# Shaping an antibody interface against RepA

The target is replication protein RepA from a Candidatus Aenigmatarchaeota archaeon, possibly a single domain of it: MAQERLIKRRLPSKEKSIVDIQPETDVRVRLMGTVIDTTPNSIIIDDGTGKTEVYFGEEQNITNGQLVRIITRILPLIDGFECRGEAIQVLDGFDLDLYKKARKIIKNF

The starting binder is an antibody Fv: VH: QVQLLQSGAELVRPGASVTLSCKASGYTYTRIYIHWVKQTPVRGLDWIGAFSFHLGRTASNQKVKGRAILTADKSSSTAYMELRSLTSEDSAVYYCTRREGGGREVVWGTGTTVTVSS VL: DVLMTQTPLSLPVSLGGQASISCRSSQSLLYGDGNIVVEWYLQKPGQSPKLLIYKVSNLASGVPDRFSGSGSGTDFTLKISRVETEDLGVYYCFQRSVKSATFGGGTKLEIK

Predicted structure:
């Protein structure tokens, strides 16, 4: 019983636009966006609704201009949140603008 | 380039209220939190509070809770801080600030001097 | 609220020398899986403050690498190698957490 509680279970992620992240209730989210900058321990993405820095702890071999999908934890702050990245995937050939327009239409219905 | 344009200097009497403004200009899709910071020569920088344009939520330090009212007009991208029941201790320069570039930059307003004199 | 105690209050240095500024929080800033947000600012006379370091140890945009930040838990340090004239002014530490945000009292860096 106690040892089974020590087995870590990942919470399901939710697909979100950056502007829609709710730091008090969102625990893990999936983000899709264009990489606009990098540091040794983070990347900065722009999804058209906002910009956020996602920390990975180590360099991710990602270059500016790449379209990526990121699974990240949301850590609340008094003035927002910090993103701790758990996974990153490069999305070659994906049309992010078309995808976002389709999601916006679905969300409004 | 994002800029924060603050309202002009204020000379007010004790017991009155003052409203300071902070207009964000420039393009952004980012969630916006505007912080307010007080500065005096004796105490240096003091964080007052923050307002979320997107959520309409506020947080403030306990020293000014109930006297500092943080609001905004989203259509004009302008944040406001009303300080009520002013005393000489409220004489200070007040800054607004926000983060840019995913948090690697902080934009500061030019500051508004408030003078409370009897 | 969390207190941020900054030392020293005044730090005289020679040009080209080194400077070290300490900031101590009244309680651990380690939240959850190590979510520590400590920032360092420089304010020059007549100017607004400028971000130097974010998230304990990351250089802000355009900040030279002679600045460095370190620390964990309750103890945080800003170091400046080879102090230049443009580094003179008042330095502040700043913490942000789920519950609060607090500046340190400031450290004036000045010529010896």
């Amino acid at each position: 019983m106690a040892q089974e509680r020590l087995i870590k279970r990942r919470l399901p992620s939710k697909e979100k636009s950056i502007v829609d992240i709710q730091p008090e209730t969102d625990v893990r989210v999936r983000l899709m966006g264009t990489v606009i900058d990098t540091t040794p321990n983070s990347i900065i993405i722009d999804d058209g609704t906002g910009k956020t820095e996602v920390y990975f702890g180590e360099e991710q071999n990602i270059t500016n201009g790449q379209l990526v999908r990121i699974i990240t934890r949301i850590l609340p702050l008094i003035d927002g949140f910090e993103c701790r990245g758990e996974a990153i995937q490069v999305l070659d050939g994906f049309d992010l603008d078309l995808y976002k327009k389709a999601r916006k239409i679905i969300k409004n219905f | 380039q994002v800029q924060l344009l603050q309202s002009g200097a204020e000379l007010v009497r004790p017991g009155a209220s003052v409203t300071l403004s902070c207009k964000a200009s420039g393009y952004t899709y980012t969630r916006i939190y505007i912080h307010w910071v007080k500065q005096t020569p004796v105490r240096g920088l003091d964080w007052i509070g923050a307002f979320s344009f997107h959520l309409g939520r506020t947080a403030s330090n306990q020293k000014v809770k109930g006297r500092a009212i943080l609001t905004a007009d989203k259509s004009s991208s302008t944040a406001y801080m009303e300080l009520r029941s002013l005393t000489s201790e409220d004489s200070a320069v007040y800054y607004c600030t926000r983060r840019e570039g995913g948090g690697r930059e902080v934009v500061w307003g030019t500051g508004t001097t408030v003078t409370v004199s009897s | 609220d969390v207190l941020m105690t900054q030392t020293p209050l005044s730090l005289p240095v020679s040009l080209g020398g080194q400077a070290s500024i300490s900031c101590r929080s009244s309680q651990s800033l380690l939240y959850g899986d190590g979510n520590i947000v400590v920032e360092w600012y420089l304010q020059k006379p007549g100017q607004s403050p400028k971000l130097l370091i974010y998230k304990v140890s990351n250089l802000a945009s355009g900040v030279p690498d002679r600045f460095s930040g370190s620390g964990s838990g309750t103890d945080f340090t800003l170091k400046i190698s080879r102090v230049e004239t443009e580094d003179l002014g008042v330095y502040y530490c700043f913490q942000r957490s789920v519950k609060s945000a607090t500046f340190g009292g400031g450290t004036k860096l000045e010529i010896k």

HC and LC mark the binder's heavy and light chains, each numbered sequentially rather than by an antibody scheme. All structures and binding outcomes here are computed, not measured.

The site includes an exposed target loop, where I78 rests against HC W47 and A59, and D79 is surrounded by HC Y33, H35 and R99 and LC R96. Elsewhere, HC R31 hydrogen-bonds to the backbone of target V19 and I21, while HC R104 and LC K55 form salt bridges with target D37 and E82, respectively. Each variant is compared with the parent sequence, the best design up to that point.

## The edges of the heavy-chain site

With HC T30Y+R104K, predicted binding is unchanged. HC T30, in CDR-H1, has no steady contact, whereas tyrosine packs against target I36, I44 and K51. In CDR-H3, lysine gives up the arginine's salt bridge to target D37 and its packing on I44. The pose shifts, also costing the HC R31 hydrogen bonds and the HC R99 salt bridge. Gains and losses may cancel, and the parent stays.

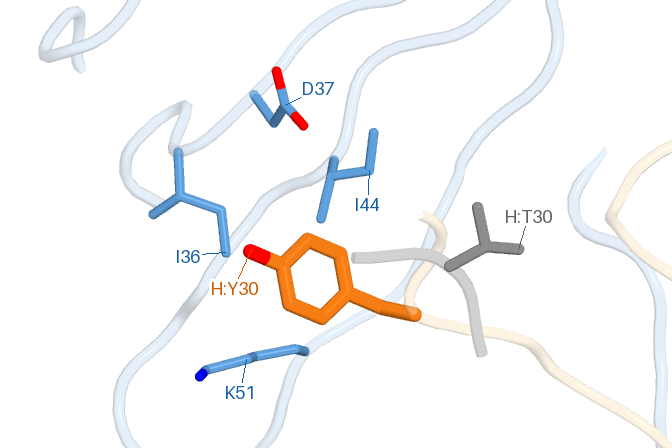
HC T30Y near target I36, D37, I44 and K51, with the old binder laid onto the new pose; in close-ups, old side chains are gray, new ones orange and target residues blue. In every panel, a dashed line is a polar contact in that particular model; the text goes by what most predictions agree on, which may be fewer bonds.

HC T30G + LC N35V also leaves predicted affinity about the same. The glycine only grazes target V19, T49 and G50. In CDR-L1, the asparagine's faint contacts with target L75, L77, E82 and R84 give way to a valine with no steady partner, and LC K55 stops packing on target E82. Neither swap is kept.

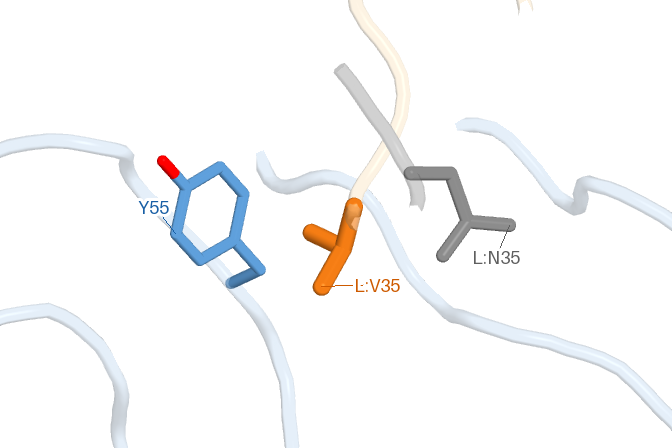
LC N35V with target Y55, the old binder overlaid on the new pose.

## The light chain and the L75–R84 surface

The variant LC Y31N+N35A is predicted to bind much more tightly and becomes the parent sequence. LC position 31 goes from no steady contact to a light touch on target R84. At LC 35, alanine packs on target L75, L77 and E82, which asparagine only brushed. A methyl group may nestle against the leucines better than a polar amide or branched valine, though this pair alone cannot divide the credit.

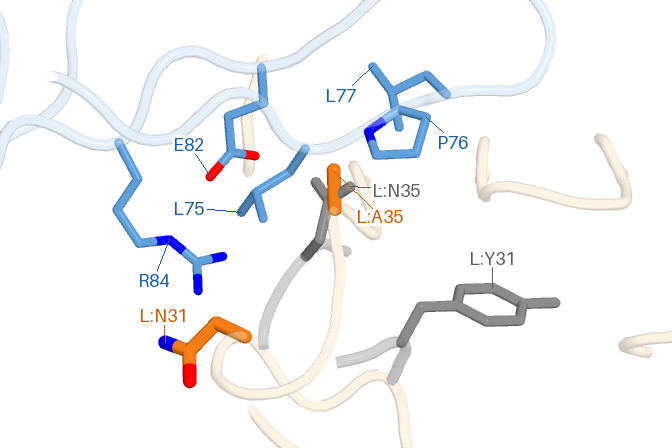
LC Y31N+N35A beside target L75, P76, L77, E82 and R84.

Predicted binding is unchanged by LC V98A, in CDR-L3. Valine packs on target P76, while alanine just skims P76, L77 and I78. That packing seems to contribute little, and the parent retains valine.

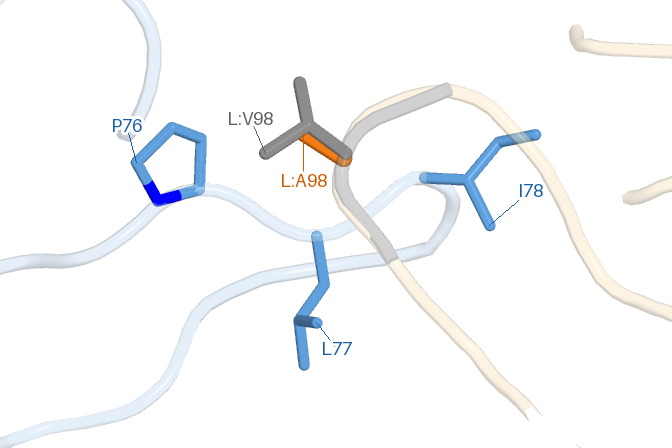
LC V98A next to target P76, L77 and I78.

The reversal LC A35N lowers predicted affinity. Asparagine hydrogen-bonds to target E82 and R84, but alanine's packing disappears, as does the backbone hydrogen bond between LC S97 and target I78. This single swap shows that alanine matters, and it stays. Surface hydrogen bonds compete with water and may not repay the loss of a snug nonpolar fit.

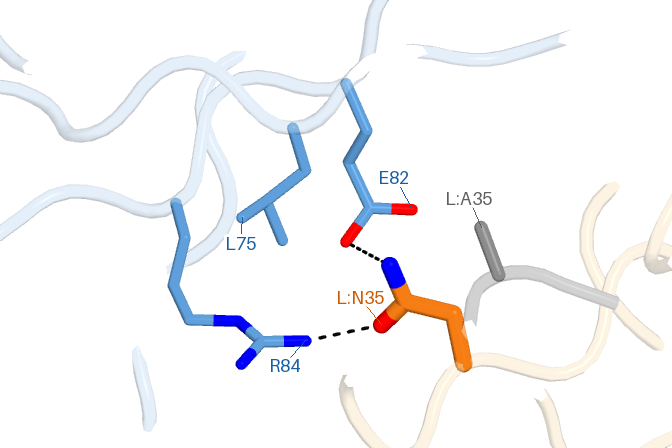
LC A35N with target L75, E82 and R84, the old binder overlaid on the new pose.

LC V98I makes no appreciable difference to predicted binding. Isoleucine packs on target P76 just as valine does, so this position appears tolerant of both smaller and larger aliphatic groups. The swap is not adopted.

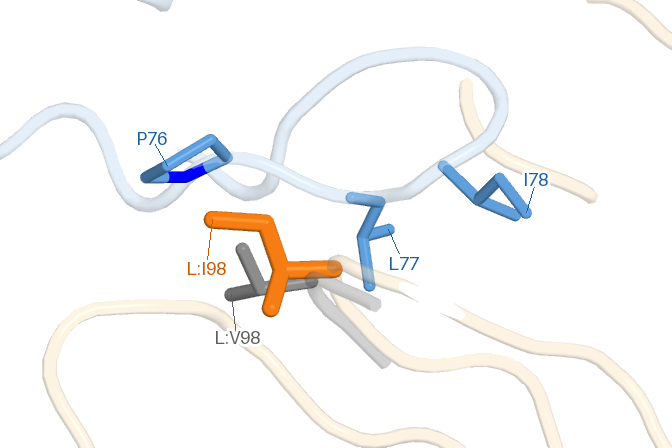
LC V98I next to target P76, L77 and I78.

## Contacts at target D79 and E53

For HC Y33R + LC Y54R, predicted binding is greatly reduced. In the parent, HC Y33 of CDR-H1 packs on target D79 and G80, and framework residue LC Y54 both packs on and hydrogen-bonds to target E53. The variant cannot be placed reliably on RepA and is dropped. Arginine might seem a natural partner for these acids, but it probably cannot replace the rigid ring at one or both positions.

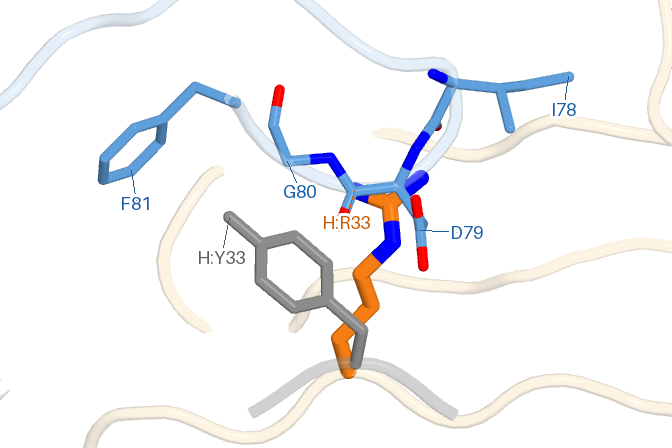
HC Y33R near target I78, D79, G80 and F81, with the variant laid onto the parent's pose.

## The heavy-chain loops and the I44–E53 surface

HC T30N improves predicted binding and is carried forward. In the current parent, threonine packs on target V19 and hydrogen-bonds to the backbone of T49. Asparagine keeps only the hydrogen bond, and LC A35 loses its packing on target L75. These contacts do not explain the gain.

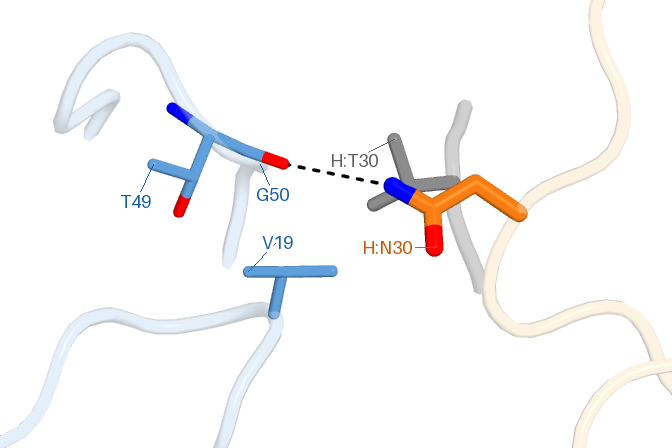
HC T30N beside target V19, T49 and G50.

With HC H54Y+G102L + LC S97T+V98A, predicted affinity is higher, and this variant becomes the parent sequence. Neither HC position had a steady contact before. Now HC Y54, in CDR-H2, packs on target V19 and hydrogen-bonds to its backbone, while HC L102, in CDR-H3, lies across target I44, K51, T52 and E53. LC T97 preserves the backbone bond to target I78, and LC A98 packs on P76 as valine did.

Nearby, HC Y29 gains a hydrogen bond to target D46 and packing on D46 and G48, although HC R104 leaves target I44. Covering more surface, including the nonpolar stems of charged residues, plausibly helps, but no single swap can claim the improvement.

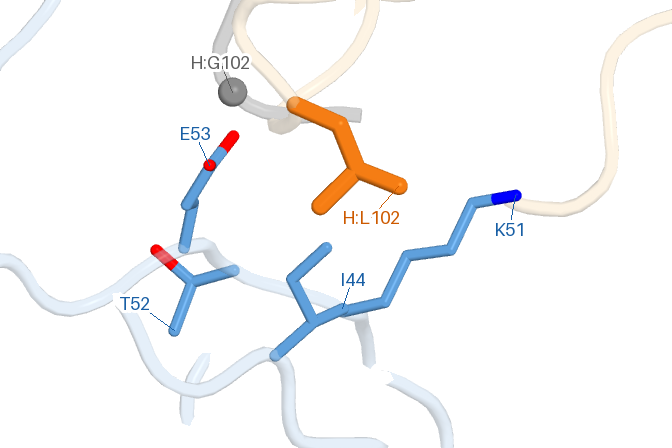
HC G102L against target I44, K51, T52 and E53.

The variant HC E100D + LC V56I+L59R+K99R is predicted to bind far more weakly and is set aside. HC E100, in CDR-H3, packs on target K51, a contact the shorter aspartate does not hold. LC 56 and 59, in CDR-L2, have no steady contact before or after, and LC 99 grazes target I78 either way. HC Y29 loses target D46 and G48. New packing by HC L55 on target E24 and LC R96 on I78 apparently fails to compensate. The lost reach at HC 100 is a possible cause, but is not tested alone.

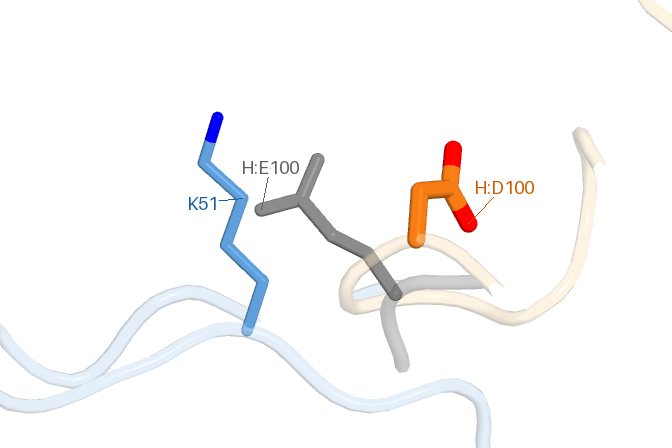
HC E100D beside target K51.

Predicted affinity is much lower for HC Y29F+R31P+L102F + LC S57L. Phenylalanine at HC 29 lacks the hydroxyl that bonded to target D46, and also loses the packing along D46 and G48–K51. Proline at HC 31 abandons arginine's packing on target I18 and F81 and its bonds to the V19 and I21 backbone. HC F102 keeps target I44 and K51 but not T52 or E53, while LC 57 remains without a steady partner.

The pose shifts: LC D33 gains a salt bridge to target R73, but HC G103 loses its bond to target E53, HC E105 its bridge to K51, and LC A35 its packing on L75. With damage so widespread, blame cannot be assigned, and the parent stands.

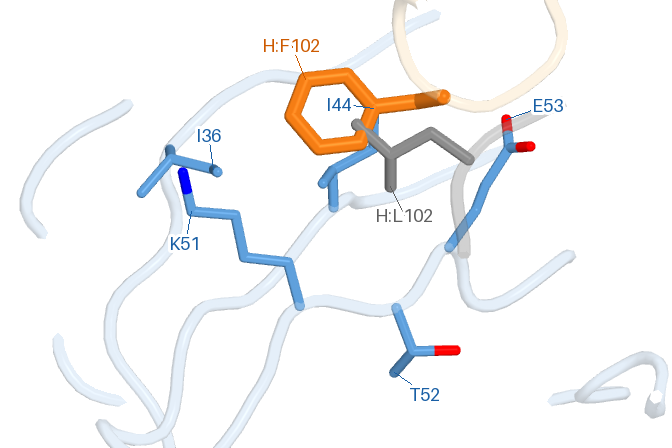
HC L102F near target I36, I44, K51, T52 and E53.

HC R57K+G101L sharply reduces predicted binding. HC R57, in CDR-H2, only brushes target E24, and lysine makes no steady contact. HC G101 forms a backbone-to-backbone hydrogen bond with target E53, which leucine loses without finding another partner. HC R104 regains target I44, but HC Y29 lets go of D46 and G48. Neither swap is retained.

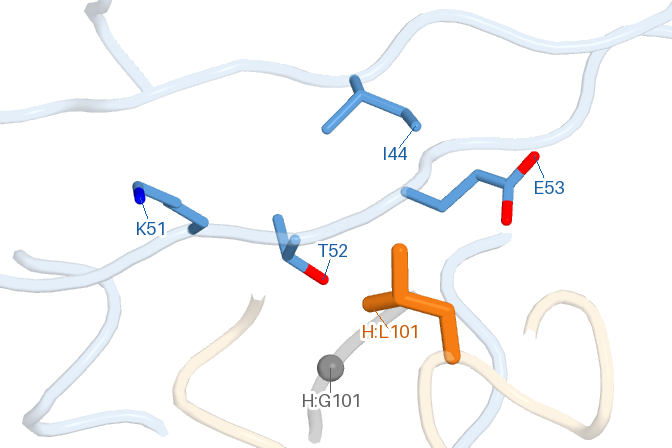
HC G101L, from the R57K+G101L variant, near target I44, K51, T52 and E53.

On its own, HC G101L is also predicted to bind much more weakly. Leucine packs on target T52 in place of the backbone bond to E53. Its neighbour HC L102 moves from target I44, K51 and T52 to E82, while HC R104 picks up I44 and a salt bridge to E53. Glycine, which stays, probably permits a close approach or backbone shape that leucine cannot match.

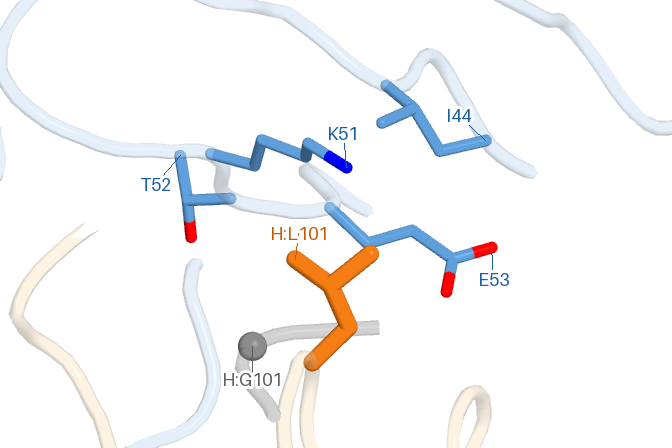
HC G101L alone, with target I44, K51, T52 and E53.

With HC S52D+G101L, predicted binding is reduced, though less steeply. Neither serine nor aspartate at HC 52, in CDR-H2, contacts RepA steadily. HC L101 again lacks the bond to target E53, this time packing on G80 and F81. HC N30 gains a hydrogen bond to the target K51 backbone and LC K55 to target Y55, but HC W47, G103 and E105 lose their links to target I78, E53 and K51, respectively. The contacts do not clearly explain the milder penalty, and the parent is kept.

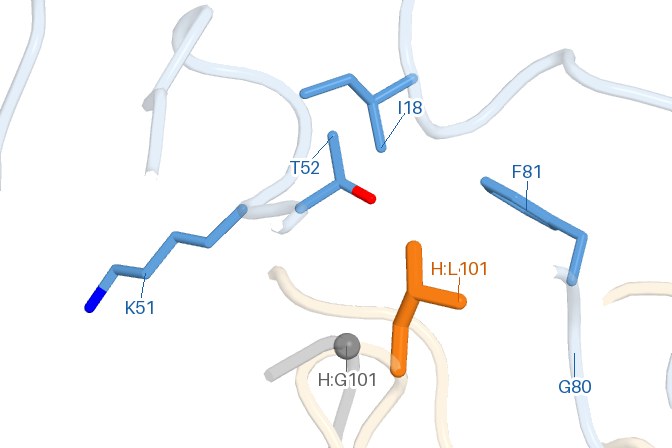
HC G101L, from the S52D+G101L variant, with target I18, K51, T52, G80 and F81.

## Contacts at target D37 and D79

Predicted affinity is far lower for HC R104Y + LC N31R+R96H+S100R. In the parent, HC R104 forms a salt bridge with target D37, and LC R96, in CDR-L3, packs on and pairs with target D79. LC N31 has no steady contact, and LC S100 only skims target I78. No trustworthy arrangement emerges for the variant, so it is not kept. Tyrosine and largely neutral histidine are unlikely to replace those charge pairs, though the added arginines could also interfere.

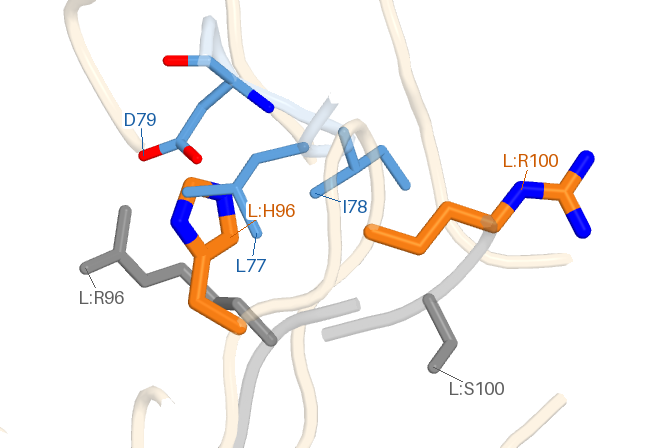
LC R96H+S100R near target L77, I78 and D79, with the variant laid onto the parent's pose.

## What RepA wants from a binder

The best design carries HC T30N+H54Y+G102L and LC Y31N+N35A+S97T+V98A. Its interface is modelled with confidence, and it is predicted to bind much more tightly than the starting Fv.

Its sequence is: VH: QVQLLQSGAELVRPGASVTLSCKASGYTYNRIYIHWVKQTPVRGLDWIGAFSFYLGRTASNQKVKGRAILTADKSSSTAYMELRSLTSEDSAVYYCTRREGLGREVVWGTGTTVTVSS VL: DVLMTQTPLSLPVSLGGQASISCRSSQSLLNGDGAIVVEWYLQKPGQSPKLLIYKVSNLASGVPDRFSGSGSGTDFTLKISRVETEDLGVYYCFQRTAKSATFGGGTKLEIK

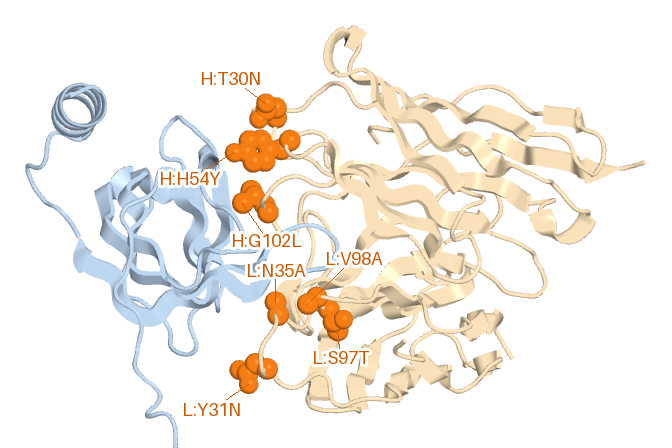
The final complex, with RepA pale blue, the binder pale orange and side chains that differ from the start shown as orange spheres.

The predictions most directly favor alanine at LC 35 against target L75, L77 and E82, glycine at HC 101 for backbone pairing with target E53, and asparagine over threonine at HC 30. LC 98 accepts alanine, valine or isoleucine.

Evidence from combined swaps favors leucine at HC 102 over the target's I44 and K51–E53 patch, and tyrosines at HC 29, HC 33, HC 54 and LC 54, facing target D46, D79, V19 and E53, respectively. It also supports keeping arginine at HC 31 for the target's V19 and I21 backbone, glutamate at HC 100 for target K51, and arginines at LC 96 and HC 104 for target D79 and D37, although the D37 bridge is lost in one variant without a net predicted cost.

The predictions argue against bulk at HC 101, a polar amide at LC 35, and trading both HC Y33 and LC Y54 for arginine simply because the target offers acids there.